The target is a DsbA family protein from Actinomycetota.

Target sequence: MPADELTSAQIRPVGADDHVRGDHGQVVVMYADLACPRCAVEALRLRDAGARVAFRHFALKTKHPRSVALACAAEAAGRQGAFWAFHDAIYEDQGHLDDPHLWERCGRLGLDLERFEADRRGEDVLERVRRDTREGMRAGVTGTPAVKRPSVD

Starting binder sequence: QIDEESKRDVAALAEGIEKGRPLSARALRIGPRLVAKIPPALADALAEEVIRAIKKELRSGKASRRQRRQLRRAYRRFRRLLRRVRRKR

Structure prediction before any mutation:
Amino acid sequence: MPADELTSAQIRPVGADDHVRGDHGQVVVMYADLACPRCAVEALRLRDAGARVAFRHFALKTKHPRSVALACAAEAAGRQGAFWAFHDAIYEDQGHLDDPHLWERCGRLGLDLERFEADRRGEDVLERVRRDTREGMRAGVTGTPAVKRPSVD
Amino acid sequence: QIDEESKRDVAALAEGIEKGRPLSARALRIGPRLVAKIPPALADALAEEVIRAIKKELRSGKASRRQRRQLRRAYRRFRRLLRRVRRKR
Repeated sequence: MPADELTSAQIRPVGADDHVRGDHGQVVVMYADLACPRCAVEALRLRDAGARVAFRHFALKTKHPRSVALACAAEAAGRQGAFWAFHDAIYEDQGHLDDPHLWERCGRLGLDLERFEADRRGEDVLERVRRDTREGMRAGVTGTPAVKRPSVD
Repeated sequence: QIDEESKRDVAALAEGIEKGRPLSARALRIGPRLVAKIPPALADALAEEVIRAIKKELRSGKASRRQRRQLRRAYRRFRRLLRRVRRKR
């Protein structure tokens, strides 16, 4: 059997709790780091192509100091319906990832800043970020970006 | 650059943690060697997952006296490895 086939069965199927956008083609799962410039290039390319993408975190905090904080911030934005808008705002400006610039993005997106600040510090968003990263490691991800094709049901 | 054996070992350890399996003595011995062989950022993330899993298993109250001794020894070993990875220069 091909080596790719042996590793592809290890990712969790795309489900209702995944961040999914786009409608072109078979869904792919992207394990990515919001502080990673290469991820920014790939994610925005996929968006511009209209590709159907599920985003999962792969946040290695010692590779990029802001990785976990940005992942938690994106989850907080997602709780207000703005995951993808926040995700894109981060990837479109990789030079401004500090908290004041996150707050500026929240303002542009019309987010409730008090909710954003509370939610991104929650243990539940942190556990989701950790879970995604652990699942990526289980699936053979060793760096970002990593695009995986899940098994069809 | 990670060889295929190391990738498989990372994946196997992560799977055991994700599924809530008790950490085996073999897994605890292999983990420190594996952490030394993989890129520092991945090693840091994996070591943190192992430390959290050890703490969870110790808090569960289900480990035998022998298992707790092994877990505490492994905890200290992984804590030292994590400090080494983070210190770097």

All structures and binding outcomes described here were predicted computationally, and none was measured in an experiment.

The first round changed the binder's Ala14 to Gln, which was predicted to impair binding severely. In helix 1, the alanine had rested against the target's Met137 and Arg138, whereas the variant could not be placed reliably on the target. A polar amide was probably a poor match for the sulfur and hydrocarbon of those side chains.

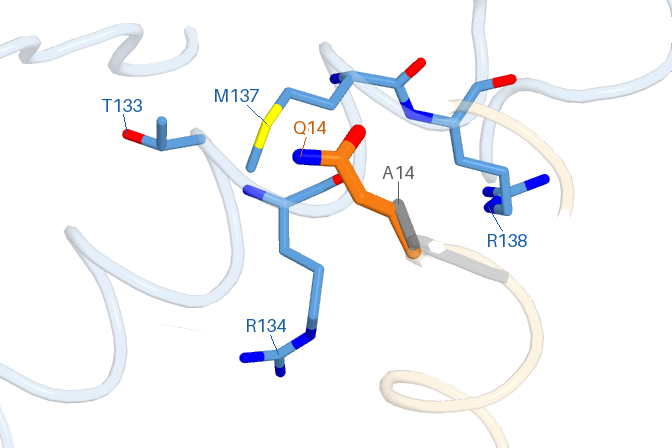
Ala14 to Gln, overlaid on the parent's pose near target Arg134, Met137 and Arg138, with the old side chain gray, the new one orange and target residues blue. These views use one predicted model apiece and draw its polar contacts as dashes; a bond that most other predictions lack is treated as absent in the text.

Round 2, Glu48 to Ser, also brought a large predicted loss of binding. This helix 3 glutamate had formed a salt bridge with Lys61 in a target loop. Serine is short and uncharged, and without the ion pair the model found no dependable binding arrangement.

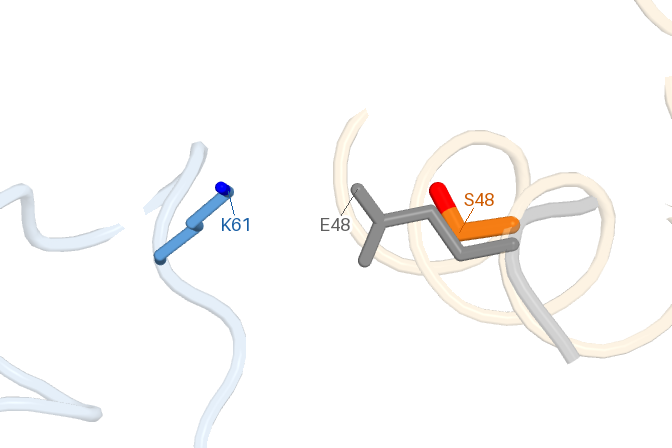
Glu48 to Ser beside target Lys61.

Round 3 combined Ala11 to Ser, Ile17 to Val, Glu48 to Arg and Glu49 to Thr, and was predicted to impair binding greatly. Ala11 and Ile17 had touched the target's Arg138 and Arg134, respectively, while the glutamates had paired with its Lys61 and Arg134. The variant's placement was uncertain. Removing two salt-bridging residues was a plausible cause, although no substitution was isolated.

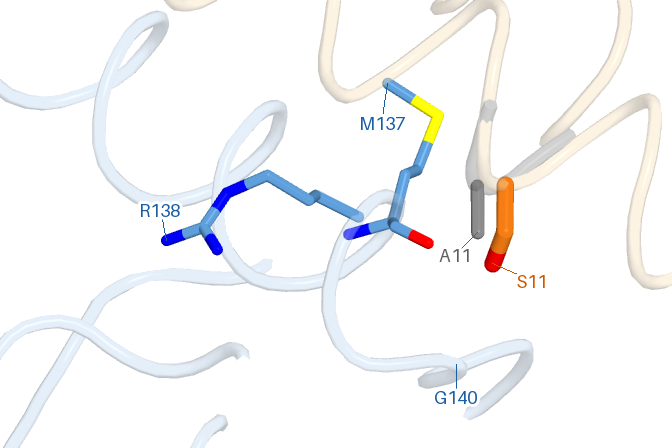
Ala11 to Ser, overlaid on the parent's pose near target Met137 and Arg138.

In round 4, Ala14 to Asp sharply weakened predicted binding and left no well-defined complex. Nearby target arginines might seem to invite an acid, but the alanine's contacts with Met137 and Arg138 had been packing contacts. A short carboxylate there would probably shed water without adequate compensation.

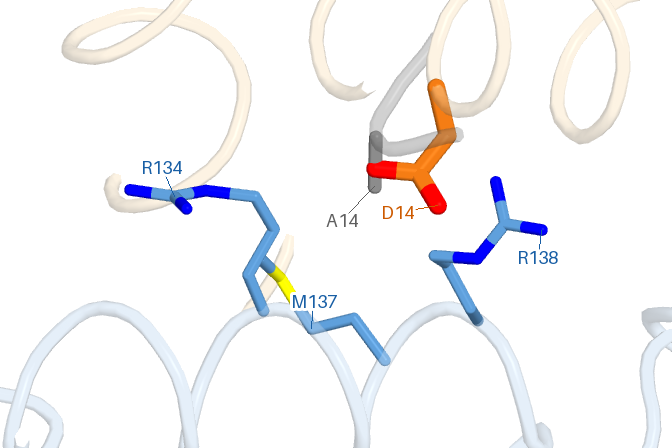
Ala14 to Asp among target Arg134, Met137 and Arg138.

Round 5 made four substitutions, Ala11 to Asp, Ala41 to Asp, Asp44 to Glu and Arg52 to Lys, which together were predicted to impair binding badly. On the target, Ala11 had contacted Arg138, Ala41 had met Leu60 and Lys63, Asp44 had touched Thr62, and Arg52 had lain against the like-charged Arg130. No reliable complex emerged, perhaps because two small nonpolar contacts had become charged.

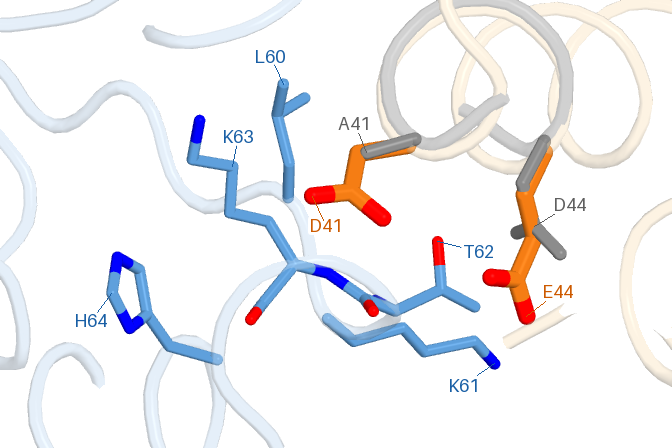
Ala41 to Asp and Asp44 to Glu, overlaid on the parent's pose along target Leu60 to His64.

Ala14 to Met, in round 6, was predicted to improve binding. Methionine kept the contacts with the target's Met137 and Arg138 and also reached Arg134. In the binder's helix 3, Ala45 gained a contact with Met137 as Leu46 lost one. A flexible, nonpolar chain could plausibly settle along the hydrocarbon stems of the arginines, where glutamine and aspartate would have brought polar ends. This variant became the parent sequence.

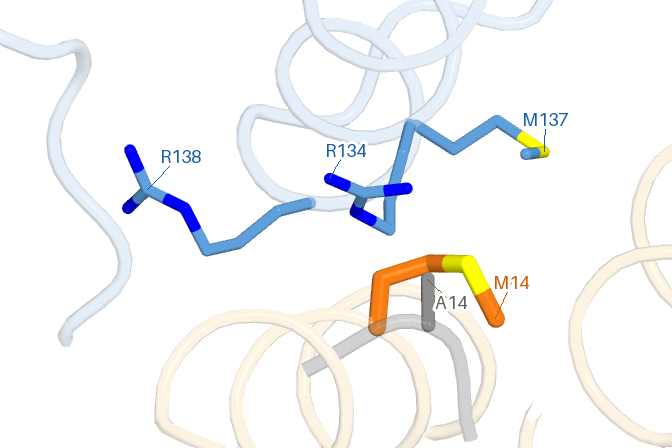
Ala14 to Met with target Arg134, Met137 and Arg138.

Round 7 changed Glu48 to Leu, and predicted binding fell steeply. The salt bridge to the target's Lys61 disappeared, and leucine made no lasting contact in its place. As with serine, the missing negative charge was the likely explanation.

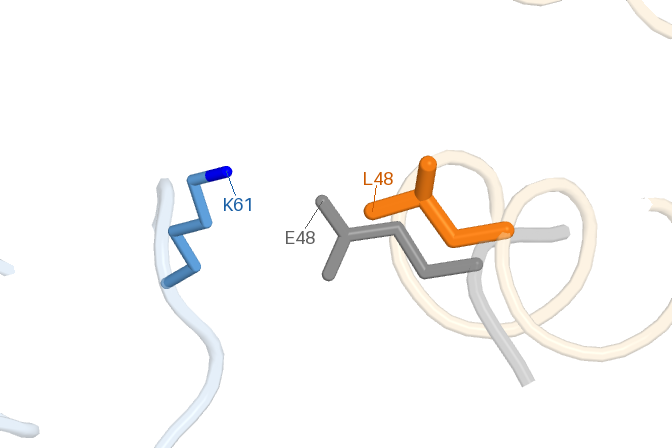
Glu48 to Leu next to target Lys61.

Arg8 to Ser, Ala11 to Asp, Glu48 to Lys and Arg89 to Gln made up round 8, which was predicted to impair binding heavily. Arg8 had had no stable partner, but Ala11 had touched the target's Arg138, and the terminal Arg89 its Thr62. The model could not settle on a complex. Reversing the charge opposite the target's Lys61 may have sufficed, though the other substitutions could have contributed.

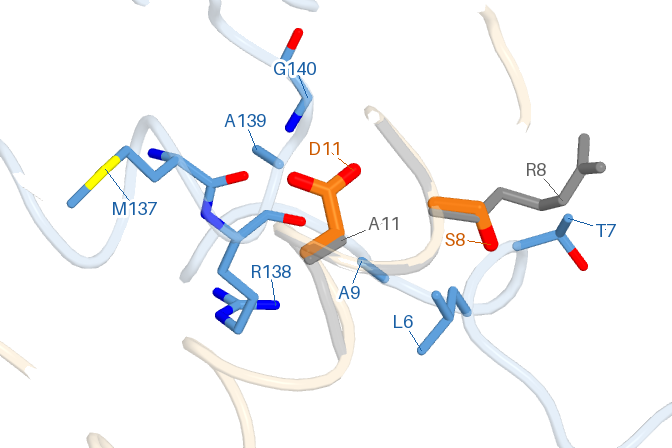
Ala11 to Asp and Arg8 to Ser, overlaid on the parent's pose near target Leu6, Thr7 and Arg138.

Round 9 introduced Lys7 to Glu, Leu42 to Ala, Asp44 to Glu and Arg89 to Gln, with a large predicted loss of binding. Lys7 had leaned on the target's Thr142, Leu42 on its Met137 and Thr142, and the other two on its Thr62. Shortening the leucine may have removed useful hydrophobic packing, but the variant's position was too uncertain to show this.

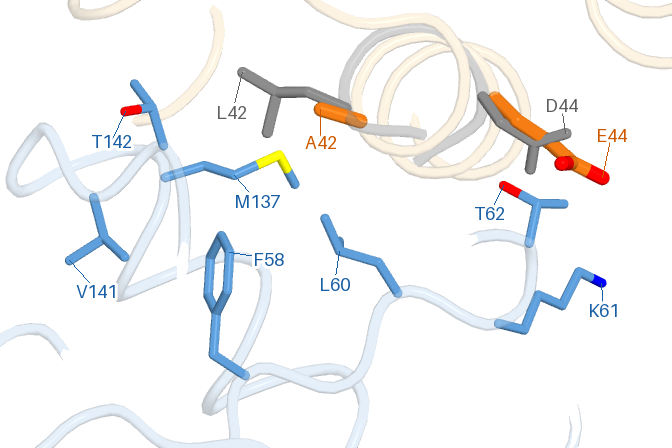
Leu42 to Ala and Asp44 to Glu, overlaid on the parent's pose near target Thr62, Met137 and Thr142.

In round 10, Ala41 to Arg alone was predicted to impair binding severely. The alanine had fitted against the target's Leu60 and Lys63, and the variant had no convincing placement. Arginine probably crowded this loop while bringing a positive charge close to the lysine.

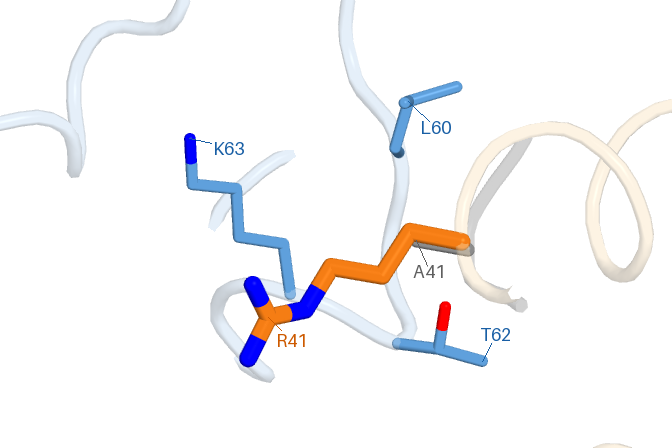
Ala41 to Arg facing target Leu60, Thr62 and Lys63.

Round 11 brought together Val10 to Tyr, Asp44 to Tyr, Leu46 to Phe and Glu48 to Pro, and predicted binding was far poorer. Val10 had contacted the target's Met137, which Leu46 only grazed, while Asp44 and Glu48 had engaged its Thr62 and Lys61. No trustworthy complex resulted. The aromatic rings may have been too bulky, and proline both removed the salt-bridging acid and risked distorting helix 3.

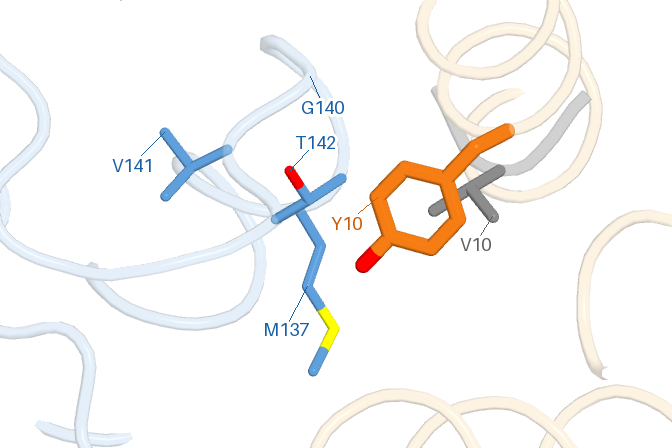
Val10 to Tyr near target Met137 and Thr142.

Met14 to Tyr, in round 12, was predicted to impair binding greatly. The methionine had lain against the target's Arg134, Met137 and Arg138, but with tyrosine the binding arrangement became uncertain. Size alone was evidently not the advantage of methionine, and a rigid ring probably could not follow the same contour.

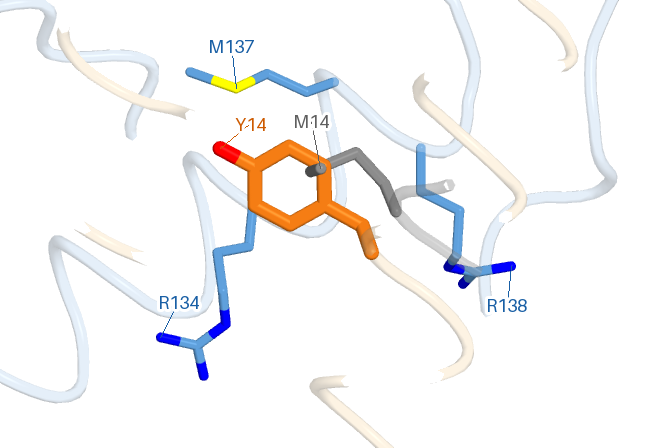
Met14 to Tyr among target Arg134, Met137 and Arg138.

Round 13 tested Asp44 to Glu by itself, and the predicted impairment was large. The longer acid kept the contact with the target's Thr62 and even added a hydrogen bond to it. Meanwhile the binder's Arg52 came close to the target's Arg134, a possible source of repulsion. These contacts did not readily explain so large a loss.

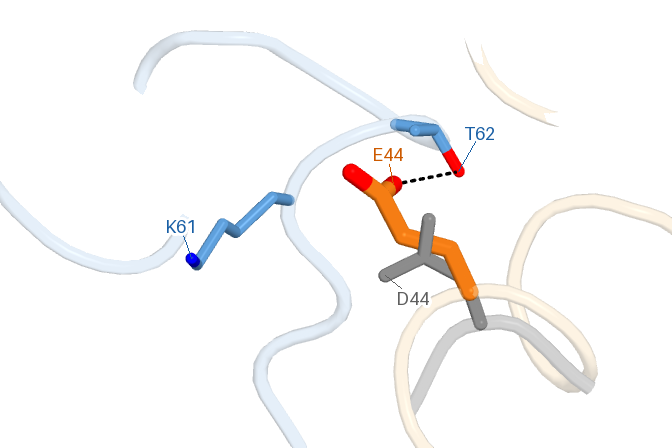
Asp44 to Glu beside target Lys61 and Thr62.

Round 14 comprised Ala12 to Ser, Glu18 to Lys, Leu42 to His and Glu49 to Lys, and was predicted to impair binding drastically. Ala12 had made no persistent contact, but Glu18 and Glu49 had formed salt bridges with the target's Arg138 and Arg134, and Leu42 had covered its Met137 and Thr142. The variant could not be positioned with confidence. Two charge reversals and a more polar packing residue were all plausible contributors.

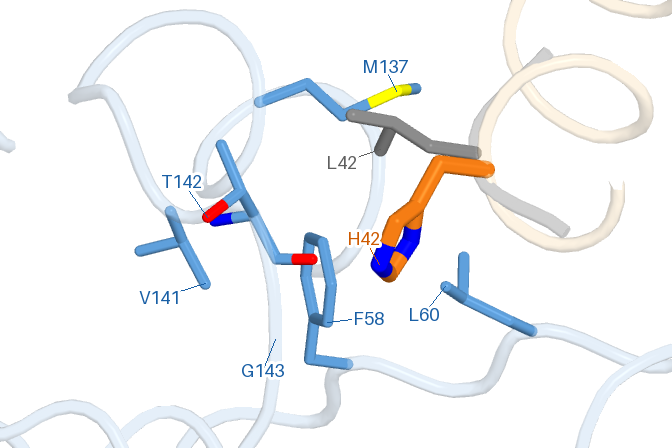
Leu42 to His, overlaid on the parent's pose near target Phe58, Met137 and Thr142.

With Glu48 to Arg alone, round 15 gave much weaker predicted binding and no dependable complex. A positive group replaced the acid that had paired with the target's Lys61. Small, hydrophobic and basic replacements had now each done poorly, which pointed to a need for the salt bridge.

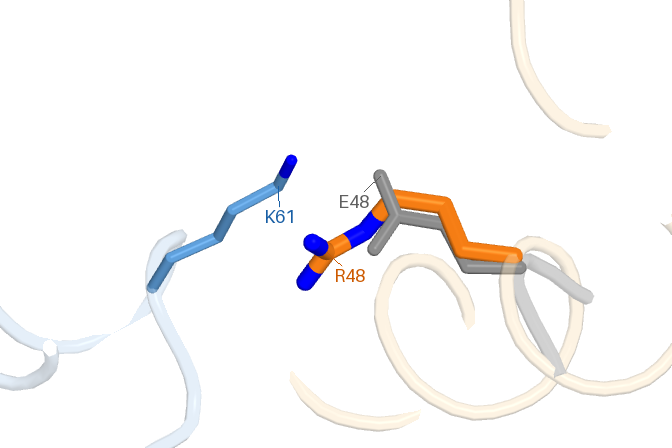
Glu48 to Arg, overlaid on the parent's pose beside target Lys61.

Asp9 to Ile, in round 16, was predicted to impair binding strongly. Neither side chain held a contact with the target, although the binder's Lys7 lost its contact with the target's Thr142. An indirect shift of helix 1 was possible, but the contacts left the size of the effect unexplained.

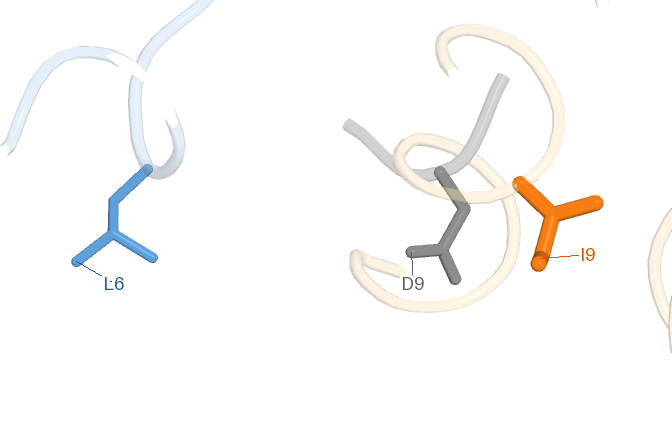
Asp9 to Ile near target Leu6.

Round 17 combined Val10 to Ile, Glu15 to Ala, Pro32 to Ala and Ala36 to Arg, and was predicted to improve binding greatly. Ile10 retained the contact with the target's Met137, and Ala15 that with its Arg138. The binder's Glu18 also regained a contact with Arg134 that it had made in the starting design. Positions 32 and 36, in helix 2, had no steady target contact before or after. Isoleucine may have offered more nonpolar surface, and the two new alanines may have stabilized their helices, but no single substitution could be credited. All four were kept.

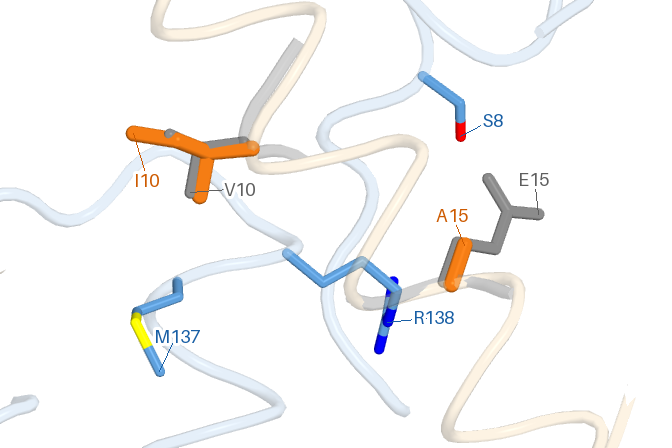
Glu15 to Ala and Val10 to Ile with target Ser8, Met137 and Arg138.

This variant was the best overall, with a confidently modelled interface and far better predicted binding than the starting design. It carried Ile10, Met14, Ala15, Ala32 and Arg36.

Final binder sequence: QIDEESKRDIAALMAGIEKGRPLSARALRIGARLVRKIPPALADALAEEVIRAIKKELRSGKASRRQRRQLRRAYRRFRRLLRRVRRKR

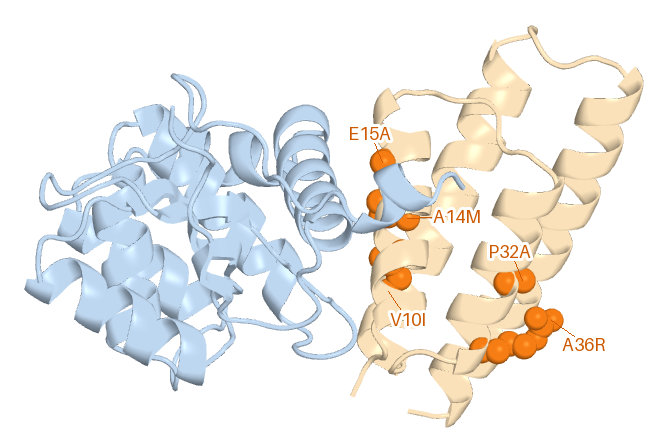
The final complex, with the target pale blue, the binder pale orange and side chains that differ from the start shown as orange spheres.

For this target, the predictions favor nonpolar packing around Met137, flanked by acids that meet its basic residues. Binder positions 10, 14, 42 and 45 supplied that packing as isoleucine, methionine, leucine and alanine. Position 14 is best served by a flexible hydrophobic chain that also lies along the target's Arg134 and Arg138, rather than by an amide, an acid or tyrosine. Alanines at 11 and 15 completed the contact with Arg138.

Among the binder's acids, Glu48 opposite the target's Lys61 has the clearest support. Glu18 and Glu49, paired with the target's Arg138 and Arg134, also appear worth keeping, although they were changed only in combinations. Against the target loop from Leu60 to Lys63, the predictions favor a small residue at binder position 41 and aspartate over glutamate at 44. They argue against replacing the salt-bridging acids, putting bulk or charge at the small packing positions, and assuming that a residue without target contacts, such as the binder's Asp9, is free to change.